Reading substitutions in a nanobody against a Medicago VAP protein

The target is a putative vesicle-associated membrane-protein-associated protein (VAP) from the legume Medicago truncatula, or possibly one domain of it. The site is a lysine-rich patch of loops, strands and short helical stretches, and the binder is a 119-residue nanobody. All structures and binding effects here are computed, not measured, and may be mistaken.

Target sequence: MGEPVSVVKLKNQEDSLYLQIHPQELHFPFELKKQISISFQMSNKSDNYLAFKVKTTIPEKYCVRPNNGVVLPRSTCDIQVTMQAQKKAPPNMHCIDKFLIQSIVAKPGATTEDITSEMFFQDSGYKVEMCKLRVVYDAPPPNLPSPAQASEFDLLDIQAKDQISKLTMEINDGNEKNKKLQQELNIRKRMDKDECCIL

Starting nanobody: QVQLQESGGGLVQAGGSLRLSCAASGSSRPPIDMGWYRQAPGKLRELVAAIDAFGFPKYADSVKGRFTISRDNAKNTVYLQMNSLKAEDTAVYYCNAELATLYDRYDYWGQGTQVTVSS

In silico complex, binder last:
């Protein structure tokens, strides 16, 4: 068994008779200095009303619409995820961000206004089902015309060397930068309420 | 500035138990991942257990069934319950936390706590 999350996602999708998630990874066509929006679908394959809540490991980076609600019996709901503009690419285009979708069987006729955060707590009395989604950055399409010079191997080597340099510098001065950034992050925490952030 | 403070190490007889704690201070949000690594003299640092922000754990094969990792996001604290300790578990145990912000990510390490298992 590899990562418990990857095995659980595959089995939870098949073992979950109610809510199916497609796709099972969030692929962003990554571009710098631009907000990027993608969508995924949640399909309710049951005759139940299914309440859901979407959480992310980094709320200030993503805007999710809707981030909670009800999927009607036998219905599909589209979720839009907008990633805030990024100033630089992560090392090796590797994203560590994750999303969690929680779902419960709600009462018949439930509406979004009936849904509270407390319903998704482990001690709520509801059976909370969970699906973890990872974020994958797709490389942007290449621009014309760099025909012979930039190969994928050269780009990967450059990224690896850049990662080593950045990690070294980060260790040396990260504490001071982190202090200042923590004071500047007053805008965070809206995703704890699962409300979408504003542009 | 994030600081990691380990506690709970010490000397214990084989077959015994210890509980390690690591509190992260100076962060306004829970780390994405927290975990424990260990290093015995002359050996490389190795992963023992990690747990993500949603509570999903993973373990090294050598400790599965004996060690349990958990976290309290309200306190930004990770715990490692170590049962059925063996001499091979003797090492310095380091807490690790990974944080991400809108633009950057950071990797933090504690100073380490000694665990010694005597026969």
């Amino acid at each position: 068994m590899g990562e418990p999350v990857s095995v659980v996602k595959l089995k939870n999708q098949e073992d979950s008779l109610y809510l199916q998630i497609h796709p099972q990874e969030l692929h962003f066509p990554f571009e710098l200095k631009k907000q990027i929006s993608i969508s995924f679908q949640m399909s309710n394959k049951s005759d139940n009303y299914l309440a859901f809540k979407v959480k992310t490991t980094i709320p200030e980076k993503y805007c999710v619409r809707p981030n909670n609600g009800v999927v009607l019996p036998r219905s599909t709901c589209d979720i839009q995820v907008t990633m805030q503009a990024q100033k630089k690419a992560p090392p090796n285009m590797h994203c560590i961000d994750k999303f969690l979708i929680q779902s419960i069987v709600a009462k018949p006729g439930a509406t979004t206004e009936d849904i509270t955060s407390e319903m998704f707590f482990q001690d709520s009395g509801y059976k909370v089902e969970m699906c973890k989604l990872r974020v994958v950055y797709d490389a942007p399409p290449p621009n014309l015309p760099s025909p012979a010079q930039a190969s994928e191997f050269d780009l990967l080597d450059i990224q690896a060397k850049d990662q080593i340099s950045k990690l070294t510098m980060e260790i040396n001065d990260g504490n001071e930068k982190n202090k200042k950034l923590q004071q500047e992050l007053n805008i965070r925490k809206r995703m704890d309420k699962d409300e979408c952030c504003i542009l | 500035q994030v600081q990691l403070q380990e506690s709970g190490g010490g000397l214990v007889q084989a077959g015994g138990s210890l509980r390690l704690s690591c509190a992260a201070s100076g962060s306004s949000r829970p780390p994405i991942d927290m975990g424990w690594y260990r290093q015995a003299p002359g050996k490389l640092r190795e992963l023992v257990a990690a747990i993500d922000a949603f509570g999903f754990p993973k373990y090294a094969d050598s400790v599965k069934g004996r060690f349990t990792i958990s976290r309290d996001n309200a306190k930004n604290t990770v715990y490692l319950q170590m049962n059925s300790l063996k001499a091979e578990d003797t090492a310095v145990y380091y807490c690790n936390a990974e944080l991400a912000t809108l633009y950057d990510r950071y990797d933090y390490w504690g100073q380490g706590t000694q665990v010694t298992v005597s026969s």

Numbering is sequential along each chain and follows no antibody scheme. Residues belong to the nanobody unless marked as the target's. Initially, CDR1 lies against target T57, I58, E60 and I96, CDR2 covers the region around target L100 and K132, and CDR3 reaches from target I96 to target Q84 and K88. Each mutant is made from, and compared with, the best design so far, called the incumbent.

We begin with S28A+R105K. S28 in CDR1 has no steady contact, while R105 in CDR3 rests against target I96. This mutant is predicted to bind on par with the incumbent, which stays. The pose shifts, A28 remains free, and K105 keeps the contact with target I96, now joined by A100. Lysine's long aliphatic stem can probably stand in for arginine's.

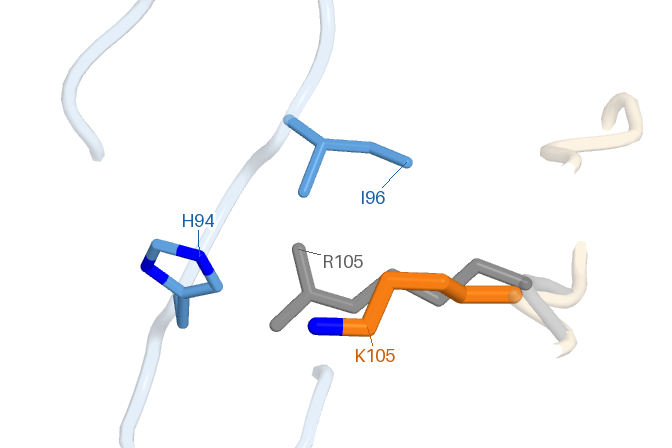
R105K near target H94 and I96, with the old side chain gray, the new one orange and target residues blue. The close-ups each come from a single predicted structure, whose polar contacts are dashed; a bond that most other predictions lack is treated as absent in the text.

S28W+R105E changes the same pair, the free serine and the arginine on target I96. Our model suggests that it severely hinders recognition of the target. No reliable pose emerges, so there are no new contacts to read. The bulky tryptophan, the charge reversal or both could be responsible.

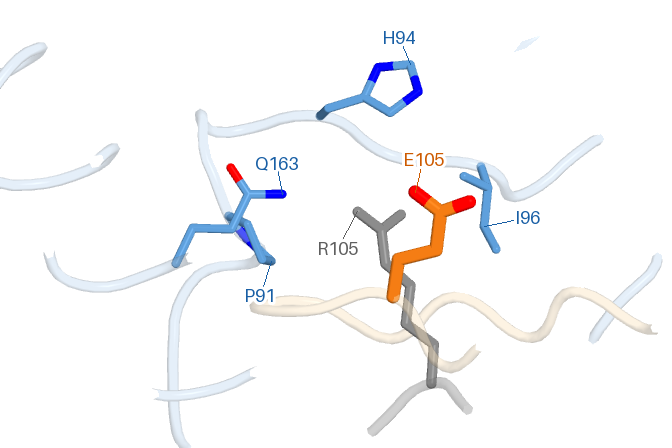
R105E overlaid on the earlier pose, near target P91, H94 and I96.

In F54G+Y103V, the CDR2 phenylalanine starts out nestled among target T56, T57, K98, F99, L100 and K132, and the CDR3 tyrosine lies against target K87. Given these substitutions, predicted binding drops sharply. The complex cannot be modelled with confidence. Glycine plausibly leaves the broad patch under F54 uncovered, though the valine may share the blame.

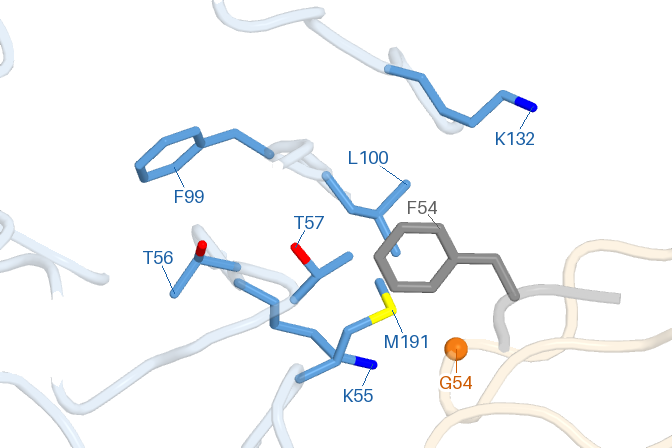
F54G with target T56, T57, F99, L100 and K132.

Y103P changes only the tyrosine beside target K87. Following this substitution, the nanobody is expected to bind far more weakly. Again there is no dependable pose. Proline removes a ring suited to lying along a lysine stem and also restricts the backbone, which may distort CDR3.

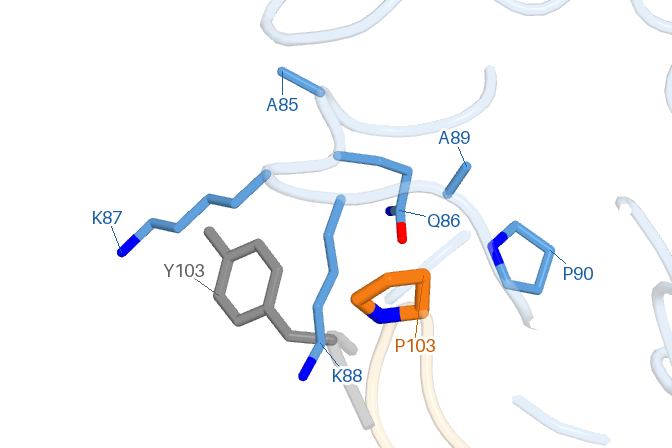
Y103P overlaid on the earlier pose, beside target Q86, K87 and K88.

R29Y replaces the CDR1 arginine that forms a salt bridge with target E60. After it, the computed affinity is much lower. The mutant finds no convincing placement on the target. A rigid aromatic ring may be hard to accommodate where a flexible side chain sat, so we should not assume that the missing charge is the cause.

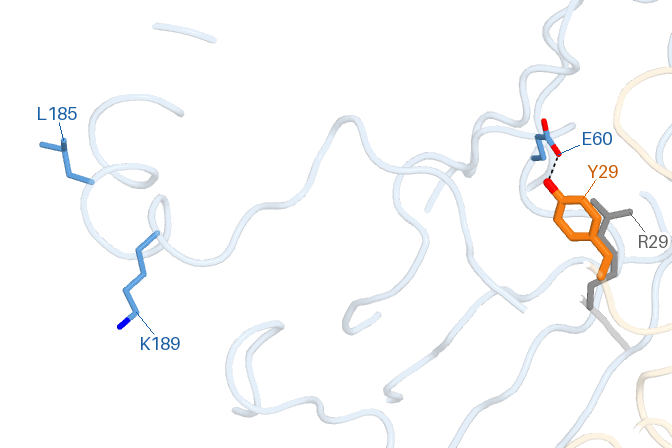
R29Y with target E60, L185 and K189.

K58E reverses the charge of a CDR2 residue with no steady target contact. This mutant is predicted to bind more strongly, and it becomes the incumbent. E58 makes no lasting contact either, but the pose shifts and F54 picks up target K55. Direct contacts explain little here. One possibility is that a more negative CDR2 suits a surface with so many lysines.

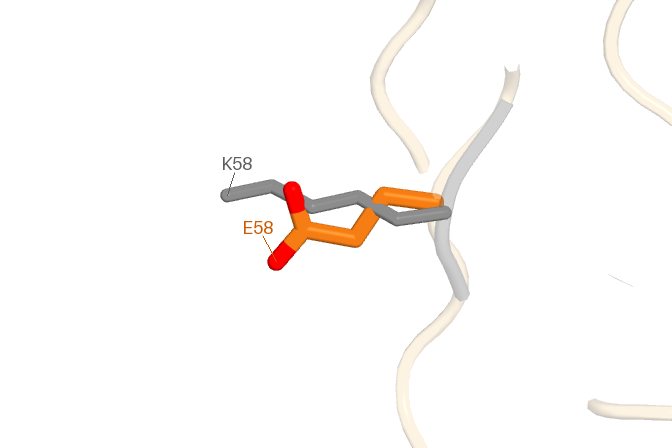
K58E, with no target residue close enough to be drawn.

With K58E carried forward, Y103R swaps the ring on target K87 for a positive side chain. Our model suggests that this hinders recognition. R103 only grazes target K88, and F54 loses its contact with target K132. Arginine probably packs less well than tyrosine here, and neighboring target lysines may also repel it.

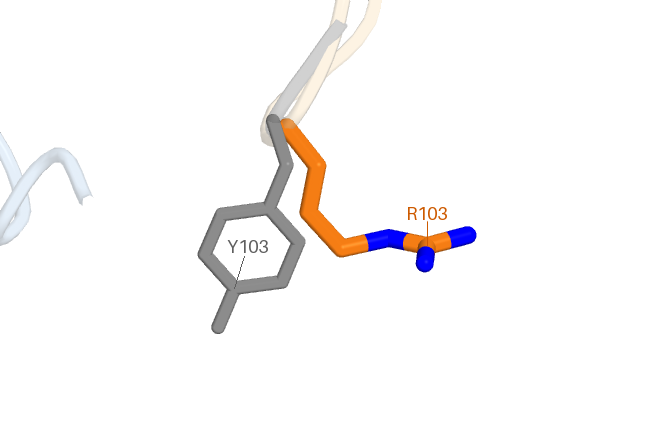
Y103R, with no target residue near enough to appear.

L102P alters a CDR3 leucine that sits against target E60, K61 and Q84 and forms a backbone hydrogen bond to target Q86. Modelled binding falls with this substitution. In a shifted pose, P102 retains only target E60, and Y103 comes away from target K87. The compact proline ring seems unable to span leucine's space, and the next residue is displaced with it.

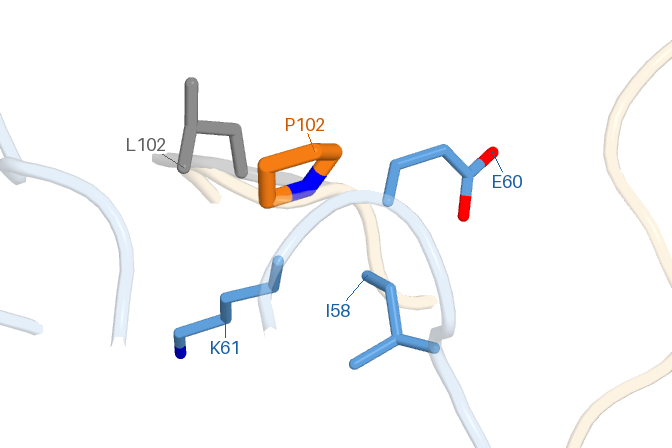
L102P with target I58, E60 and K61.

L102S puts a small polar residue in place of the same leucine, with its packing and its bond to target Q86. The nanobody is then predicted to bind much more weakly. S102 merely brushes target I58, K61 and Q86. As the pose moves, F54 loses target K132, and R105 loses a hydrogen bond to the backbone of target H94. The order of leucine, proline, then serine suggests a need for nonpolar bulk, which can pack against the carbon stems of polar neighbors.

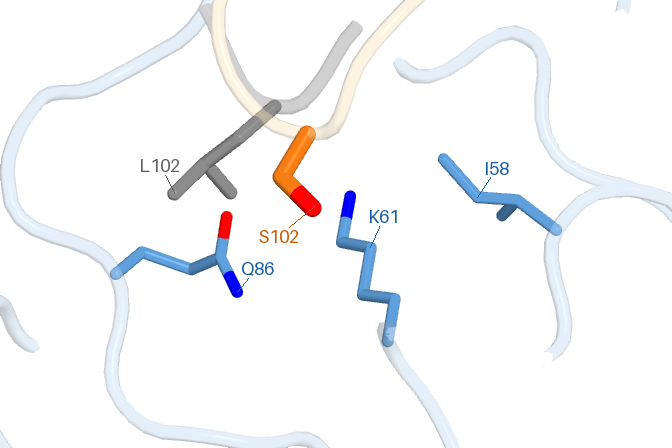
L102S with target I58, K61 and Q86.

F54Y adds a hydroxyl to the ring that touches target K55 through T57, K98 through L100, and K132. After this substitution, the expected affinity is far lower. No trustworthy pose is found. The ring probably fits too snugly to take an extra polar group, which would need both room and a hydrogen bonding partner.

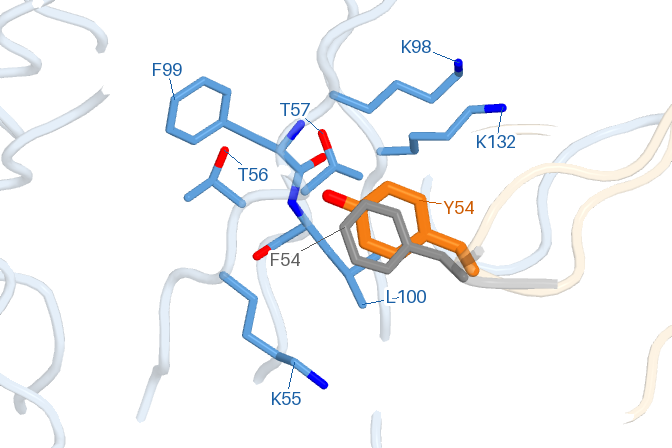
F54Y overlaid on the earlier pose, among target K55, T56, T57, K98, F99, L100 and K132.

T101Y enlarges a CDR3 threonine that only skims target I58, E60 and K61. This mutant is expected to show weaker binding than the incumbent. The pose shifts, and Y101 makes just glancing contact with target I58 and E60. The larger side chain gains no real packing and may push the loop out of position.

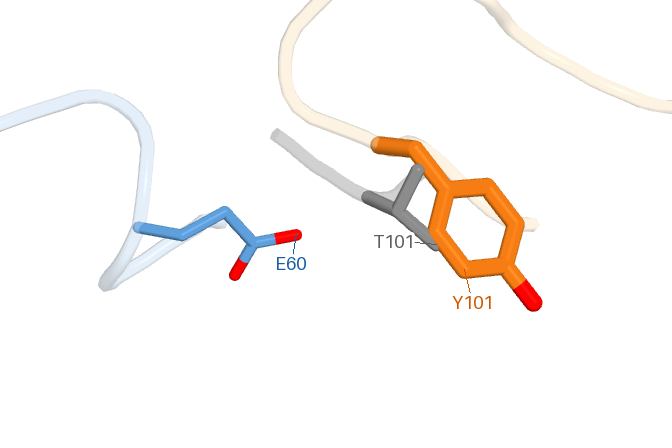
T101Y beside target E60.

I32V+Y103L trims the CDR1 isoleucine lying on target T57, I58 and I96, and replaces the tyrosine on target K87. Our model suggests that the pair impairs recognition. In the altered pose, V32 keeps target T57 and I96 but loses target I58, while L103 barely reaches target Q86 and K88. Both positions give up packing, so either could account for the decline.

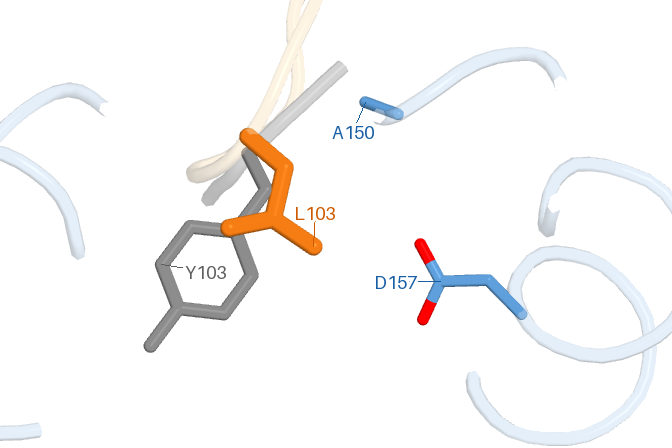
Y103L with target A150 and D157.

R29V+L99F changes the arginine paired with target E60 and a CDR3 leucine in faint contact with target I96. Given the two together, predicted binding drops. The pose moves, and neither new side chain holds a steady contact. Branched valine could strain CDR1, or phenylalanine could disturb CDR3, but their effects cannot be separated.

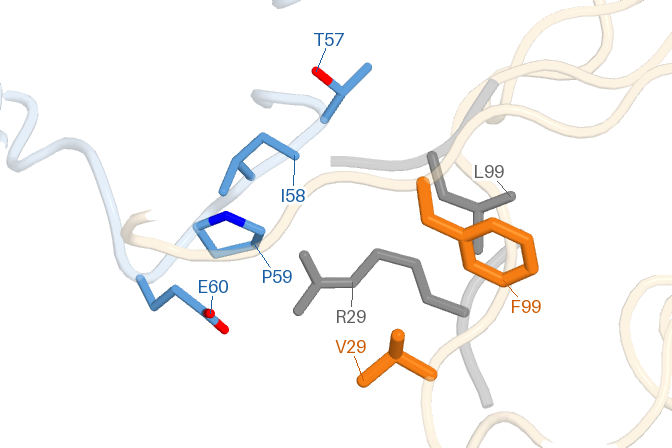
R29V+L99F, with target T57, I58, P59 and E60.

R29L removes the salt bridge to target E60 with no accompanying substitution. Following it, the nanobody is expected to bind about as strongly as before, and the incumbent stays. L29 has no lasting target contact. The bridge therefore appears dispensable, as exposed ion pairs often are, and the trouble with tyrosine more likely came from its size or shape.

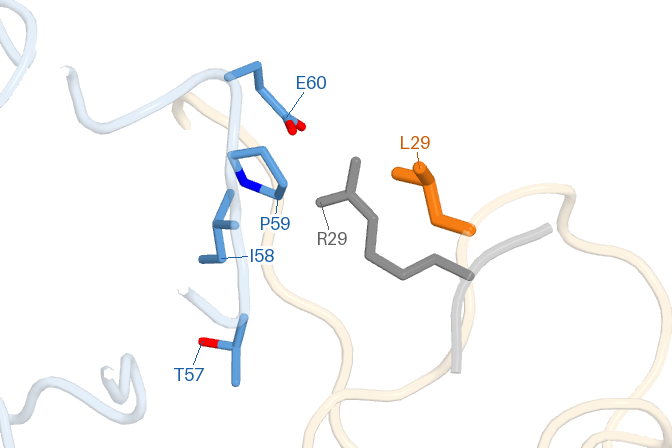
R29L near target T57, I58, P59 and E60.

A53I+P57E changes two CDR2 residues, neither in steady contact with the target. After these substitutions, the computed affinity is much higher, and this mutant becomes the incumbent. I53 lightly touches target T57, E57 stays free, and the pose shifts so that F54 leaves target K55 and T56. These contacts do not explain so large a gain. Added nonpolar bulk, a backbone freed of proline or the extra negative charge might help, but neither substitution is tested alone.

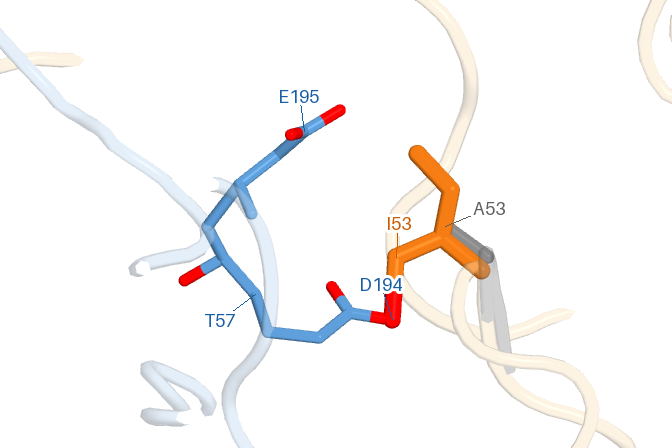
A53I with target T57, D194 and E195.

On this background, E98S shortens a CDR3 glutamate that leans on target I96. The mutant is predicted to bind about as well as the incumbent, which is retained. The pose shifts and S98 scarcely reaches target I96. This contact seems to contribute little, perhaps because other nanobody residues also cover that isoleucine.

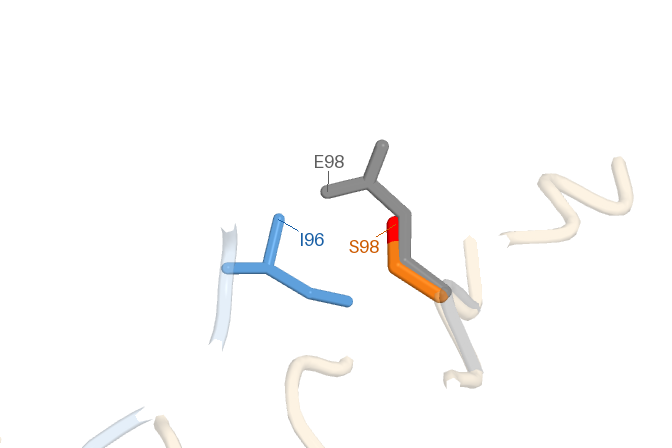
E98S beside target I96.

The best design overall carries A53I+P57E+K58E and is predicted to bind far better than the starting nanobody. Its interface is modelled with confidence and includes a salt bridge between D33 and target K98 that the start lacked.

Final nanobody: QVQLQESGGGLVQAGGSLRLSCAASGSSRPPIDMGWYRQAPGKLRELVAAIDIFGFEEYADSVKGRFTISRDNAKNTVYLQMNSLKAEDTAVYYCNAELATLYDRYDYWGQGTQVTVSS

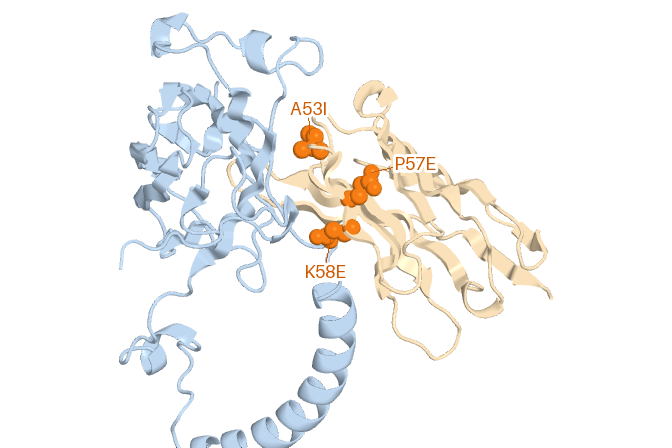
The whole final complex, with the target pale blue, the nanobody pale orange and the side chains that differ from the start as orange spheres.

For this target, the predictions favor well-fitted nonpolar side chains surrounded by acidic ones. The clearest preferences are phenylalanine at 54, against target T57, K98, F99 and L100; leucine at 102, against target E60, K61 and Q84; and tyrosine at 103, along target Q86 and K87. I32, F56, A100 and R105 add packing, while D33, D52 and D104 pair with target K98, K132 and K88, respectively, although none of these is tested alone. In CDR2, the predictions favor glutamate at 58 and the combination of isoleucine at 53 with glutamate at 57, despite their scant direct contact.

The models tolerate leucine at 29, serine at 98, and alanine at 28 together with lysine at 105. They argue against a hydroxyl on the ring at 54, proline or serine at 102, proline or arginine at 103, and tyrosine at 29 or 101. What they favor is keeping the closely packed residues intact and adjusting the CDR2 positions around them.